A binder for this site on 6-carboxy-5,6,7,8-tetrahydropterin synthase from Acidobacteriota had to cover nonpolar side chains that lay among charged ones, across both helices and loops. Burying leucine or proline is generally favorable, but stripping water from a neighboring carboxylate is costly unless the binder supplies a polar partner.

The target sequence was: MAITLSLRRPFVADHFHDLPGFQEDRHGHNWEVEAAVELASEAGEPAFAQALDTWVEAVDYRLLNDLPALAGRNPTAELLAEQAFLHLKDAALEPRWVRIREKANYWALCHAEMTP

The starting antibody Fv was: VH: EVQLVQSGAEVKKPGSSVKVSCKASGYTFRRYALSWVRQAPGQGLEWMGVIIPSSGTTNYAQKFQGRVTITADESTSTAYMELSSLRSEDTAVYYCARDDNNYWGLLAYWGQGTLVTVSS VL: NFMLTQPHSVSESPGKTVTISCTRSSGSISPFVLQWYQQRPGSAPTTVIYESNKNPSGVPDRFSGSIDSSSNSASLTISGLKTEDEADYYCQSHNFLTGILVFGGGTKLTVL

All structures and binding outcomes were computed, and none was measured. Numbering is sequential along each chain. Binder residues carry HC (heavy chain) or LC (light chain), and unprefixed residues belong to the target. Each mutant was made from, and compared with, the best design so far, called the reference.

Taken together, HC Ile52Asp + LC Leu97Ile were predicted to disfavor binding strongly. HC Ile52 in CDR-H2 had rested against Ala71 and Gly72, and LC Leu97 in CDR-L3 against Thr54 and His87. The mutant could not be placed reliably on the target. A carboxylate facing small, uncharged residues was a plausible liability, but its effect could not be separated from the altered branching at LC 97.

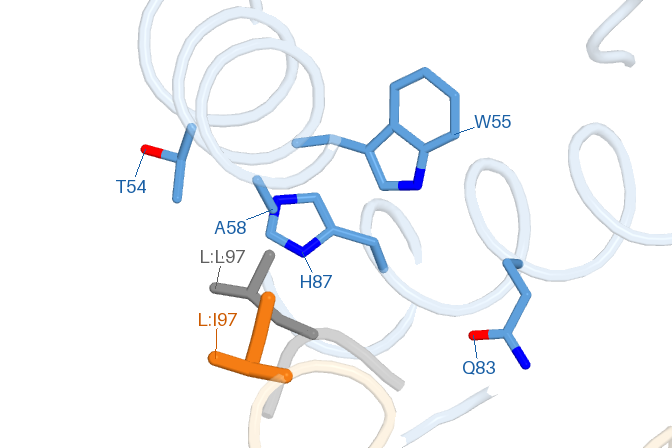
LC Leu97Ile is shown near Thr54, Trp55 and His87, with the old side chain gray, the new one orange and target residues blue. The close-ups each come from a single predicted structure, whose polar contacts are dashed; only those that persist from model to model count as bonds in the text.

Predicted affinity for the LC Gly99Leu mutant fell sharply. This CDR-L3 glycine had only grazed Pro68 and Ala69, and with leucine no dependable binding geometry emerged. The loop may have lacked room for a side chain, or needed a backbone conformation suited to glycine.

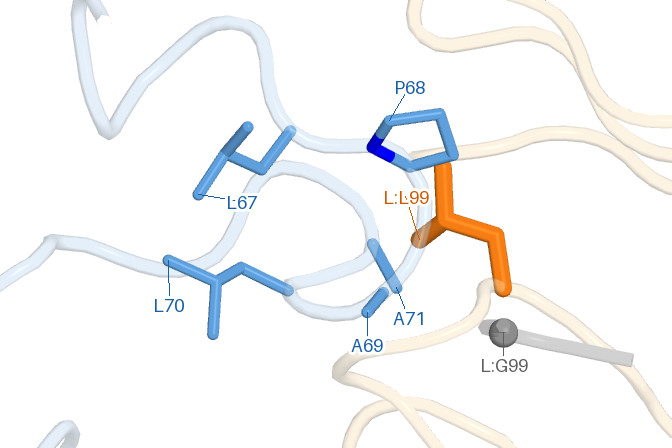
LC Gly99Leu is overlaid on the earlier design's pose, beside Pro68 and Ala69.

For HC Asn59Tyr, computed affinity was similar to that of the reference, which was retained. The tyrosine preserved this CDR-H2 position's contact with Pro68 and added a hydrogen bond to the Asp66 backbone. That bond perhaps only repaid the cost of displacing water.

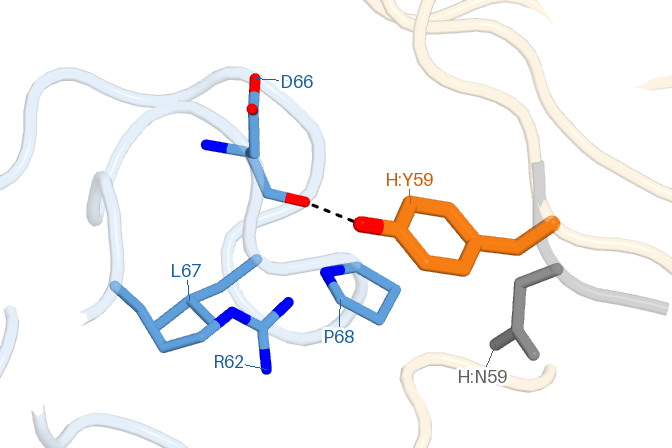
HC Asn59Tyr is shown with Asp66 and Pro68.

HC Ile52Ser + HC Asn101Gln yielded a much looser binder in the model. The isoleucine had covered Ala71 and Gly72, while the backbone of HC Asn101 in CDR-H3 had hydrogen-bonded to Arg73. The mutant had no convincing pose. Both polar replacements of HC Ile52 had now fared badly, suggesting a need for nonpolar bulk, although neither was tested alone.

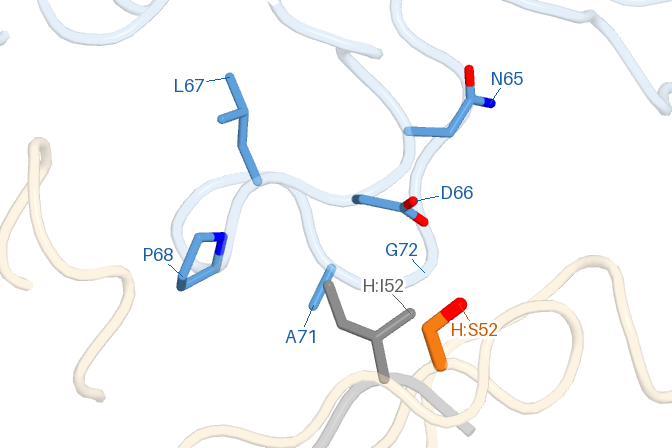
HC Ile52Ser is shown with Asp66, Ala71 and Gly72.

As a pair, HC Ser55Asp + LC Ser30Ala appeared to weaken predicted binding greatly. HC Ser55 in CDR-H2 had hydrogen-bonded to Asp66, whereas LC Ser30 in CDR-L1 had scarcely reached Leu86. The mutant's placement was too uncertain to assign contacts. Repulsion between the new aspartate and Asp66 was a reasonable explanation, though the alanine could also have contributed.

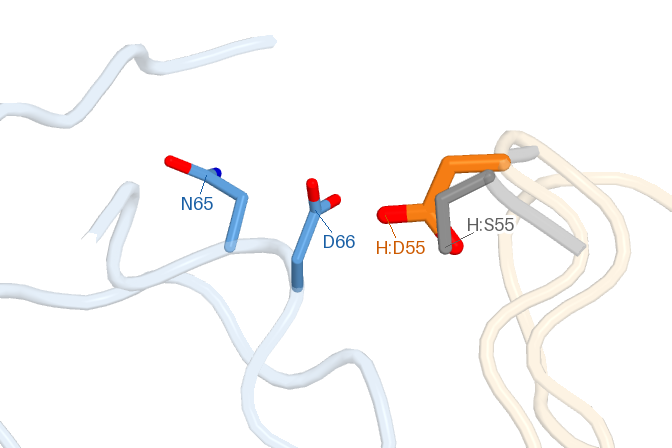
HC Ser55Asp is overlaid on the earlier design's pose, beside Asn65 and Asp66.

Predicted affinity for HC Trp104Tyr dropped steeply. This CDR-H3 tryptophan had lain against Leu70, Arg73, Leu79, Glu82 and Gln83, and had hydrogen-bonded to Glu82. Tyrosine gave no trustworthy complex. Although it is also an aromatic hydrogen-bond donor, its smaller ring probably could not both fill the space and reach the carboxylate as the indole had.

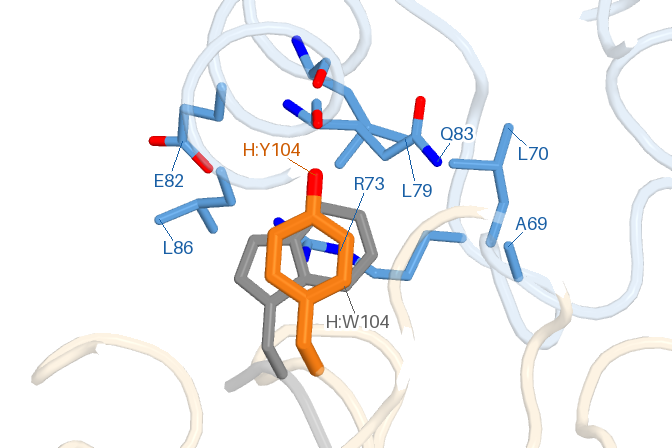
HC Trp104Tyr is shown among Leu70, Arg73, Leu79, Glu82 and Gln83.

For HC Ser54Arg, computed affinity was higher than that of the reference. The CDR-H2 serine had made no lasting contact, whereas arginine lay against Phe16 and Asp18 and formed a salt bridge with the latter. Its length and positive charge seemed suited to this aromatic and acidic patch. The mutant became the reference.

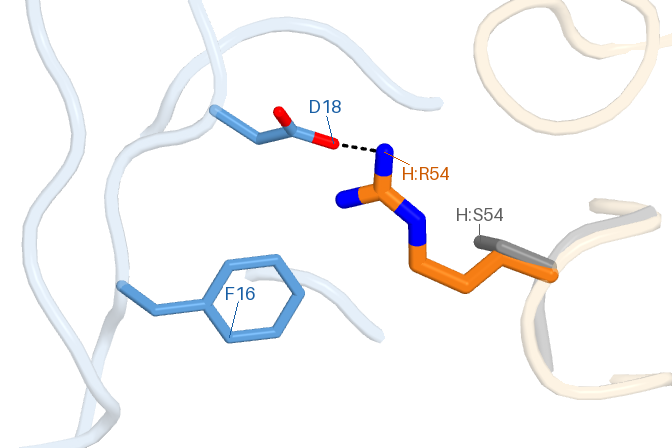
HC Ser54Arg is shown with Phe16 and Asp18.

HC Asn102Asp, applied to this reference, yielded a looser predicted binder and was set aside. The CDR-H3 asparagine had brushed Arg73. Aspartate might have been expected to pair with that arginine, but it held no steady contact with the target. So small a change in contacts did not explain the loss.

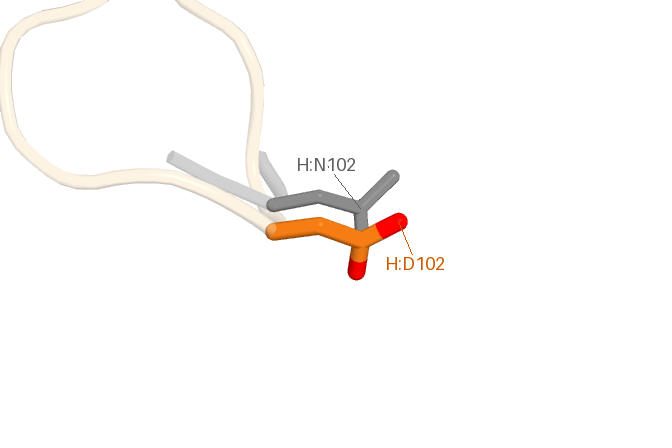
HC Asn102Asp is shown with no target residue close enough to draw.

Taken on its own, LC Phe96Val was predicted to favor binding, and it was carried forward. The CDR-L3 phenylalanine had contacted Leu86 and His87, with its backbone hydrogen-bonded to Qln83 and Asp90. Valine kept all but the Asp90 bond and added packing against Gln83. Elsewhere, HC Trp104 lost contact with Arg73, and LC Leu97 with Thr54. The compact side chain may have seated better against the helix, although the contacts alone did not show a clear advantage.

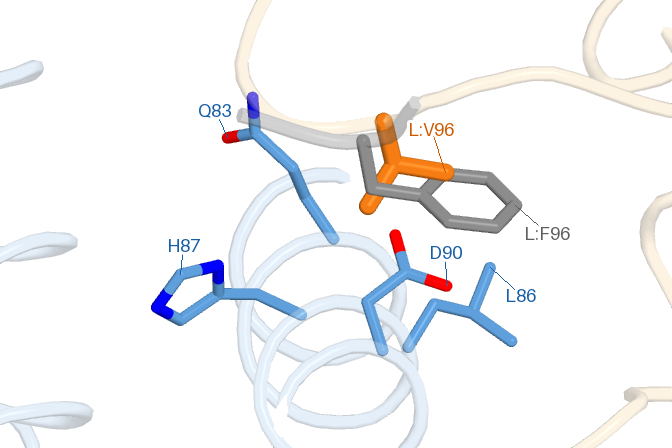
LC Phe96Val is shown with Gln83, Leu86, His87 and Asp90.

Predicted affinity for HC Arg30Tyr stayed about the same, and the reference stood. In CDR-H1, a salt bridge to Asp18 gave way to a hydrogen bond, while HC Ile52 lost contact with Gly72. A neutral partner for Asp18 seemed adequate here.

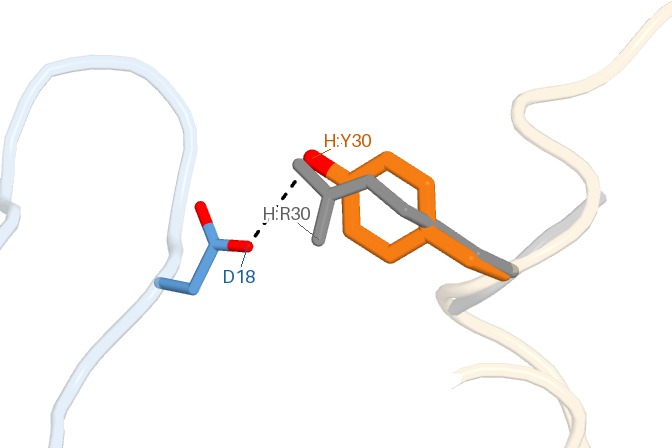
HC Arg30Tyr is shown with Asp18.

HC Arg30Asn likewise had a computed affinity similar to that of the reference and was not kept. Asparagine gave up the salt bridge without making any persistent contact, and HC Ile52 again left Gly72. Together, these mutants suggested that HC 30 contributed little, perhaps because an exposed ion pair gains little over hydrated charges.

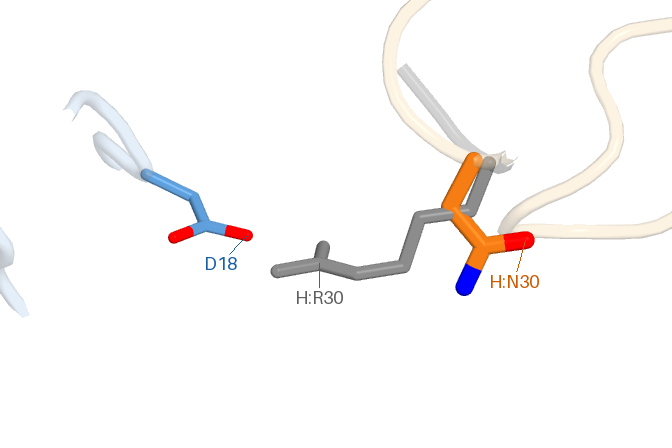
HC Arg30Asn is shown with Asp18.

HC Arg54Glu yielded a looser binder in the model. In the current reference, the arginine lay against Phe16 and hydrogen-bonded to the Asn65 backbone. Glutamate lost both interactions and brought a negative charge close to Asp18. The implied repulsion agreed with the earlier gain from arginine, which was retained.

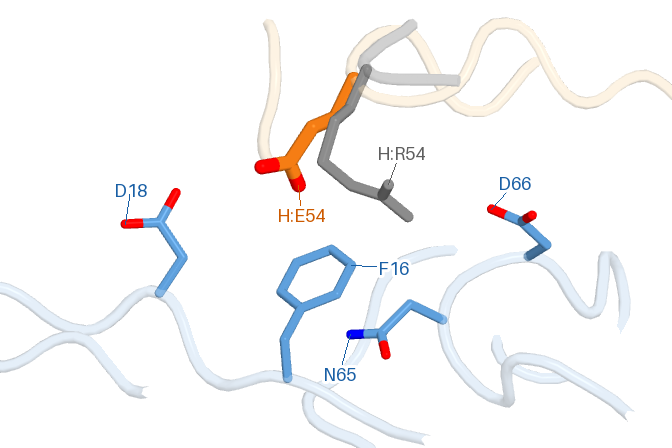
HC Arg54Glu is shown with Phe16, Asp18, Asn65 and Asp66.

In combination, HC Asp99Tyr + LC Phe32Arg were predicted to favor binding, and the mutant became the reference. In CDR-H3, tyrosine settled against Ala71, which the aspartate had hardly touched. In CDR-L1, arginine preserved the phenylalanine's contact with Leu86 and added a salt bridge to Glu82. Meanwhile HC Ile52 shifted from Ala71 and Gly72 to Asp66, HC Ser55 regained its hydrogen bond to Asp66, and HC Asn101 packed against Arg73. Better nonpolar coverage and charge pairing could both have helped, but neither mutation was isolated.

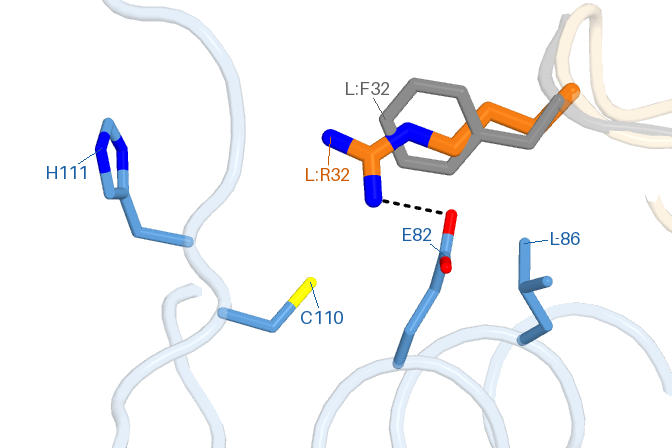
LC Phe32Arg is shown with Glu82 and Leu86.

Predicted affinity for LC Ser52Gly + LC Asn55Arg was essentially unchanged, and the pair was not adopted. Neither CDR-L2 position engaged the target steadily before or after mutation, which probably accounted for the tolerance.

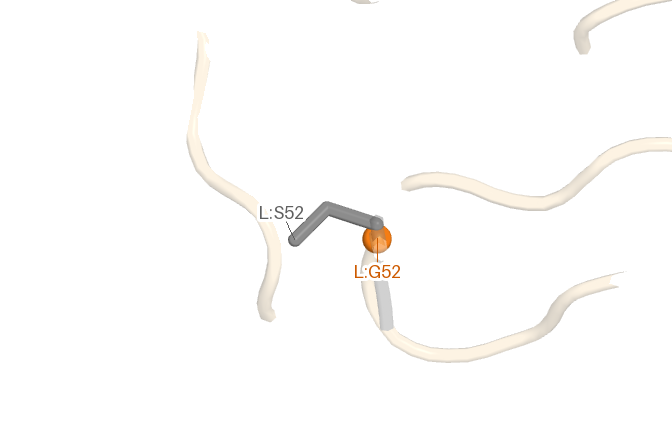
LC Ser52Gly is shown with no target residue near enough to draw.

For LC Asn55Arg alone, computed affinity was again similar to that of the reference, which stayed in place. Arginine, like asparagine, found no stable partner on the target. Added positive charge seemed to offer little without one.

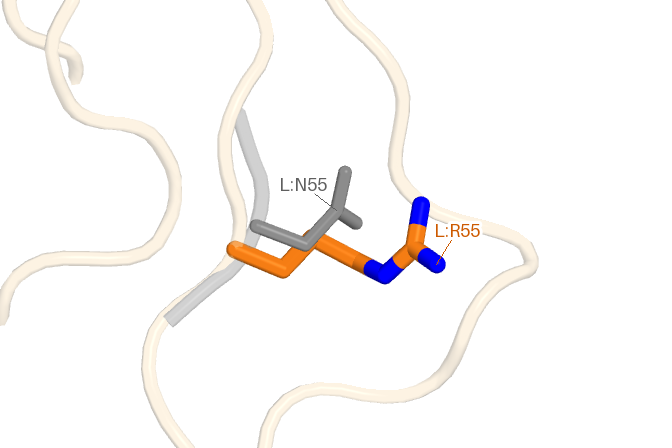
LC Asn55Arg is shown with no target residue within drawing range.

The best design overall carried HC Ser54Arg + HC Asp99Tyr + LC Phe32Arg + LC Phe96Val. Its interface was modelled with confidence, and its predicted binding was far better than that of the starting Fv. Its sequence was: VH: EVQLVQSGAEVKKPGSSVKVSCKASGYTFRRYALSWVRQAPGQGLEWMGVIIPRSGTTNYAQKFQGRVTITADESTSTAYMELSSLRSEDTAVYYCARYDNNYWGLLAYWGQGTLVTVSS VL: NFMLTQPHSVSESPGKTVTISCTRSSGSISPRVLQWYQQRPGSAPTTVIYESNKNPSGVPDRFSGSIDSSSNSASLTISGLKTEDEADYYCQSHNVLTGILVFGGGTKLTVL

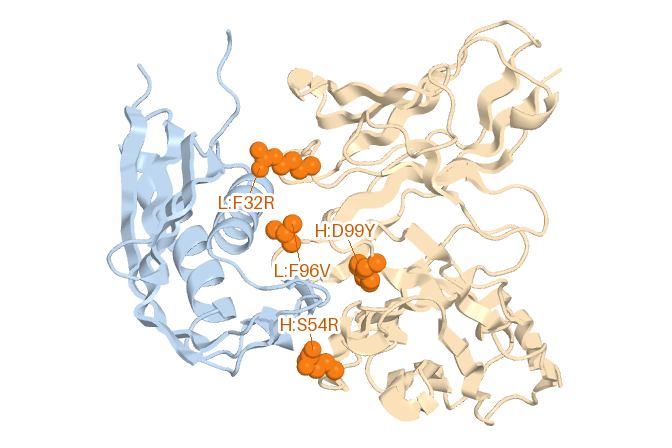
The final complex is shown with the target pale blue, the binder pale orange and side chains that differ from the start as orange spheres.

The predictions favored tryptophan at HC 104, spanning Leu70, Leu79 and Leu86 while hydrogen-bonding to Glu82. They preferred compact valine to phenylalanine at LC 96, against Gln83, Leu86 and His87, and a long cationic side chain at HC 54, near Phe16 and Asp18. Tyrosine at HC 99 over Ala71 and arginine at LC 32 beside Glu82 were favored as a pair. Double mutants gave more tentative support to nonpolar bulk at HC 52 and a neutral hydrogen-bonding group at HC 55, while HC 30, HC 59, LC 52 and LC 55 tolerated the replacements tried. The predictions argued against acidic side chains facing Asp18 or, less certainly, Asp66, and against aspartate at HC 102, a smaller ring at HC 104 and bulk in place of LC Gly99.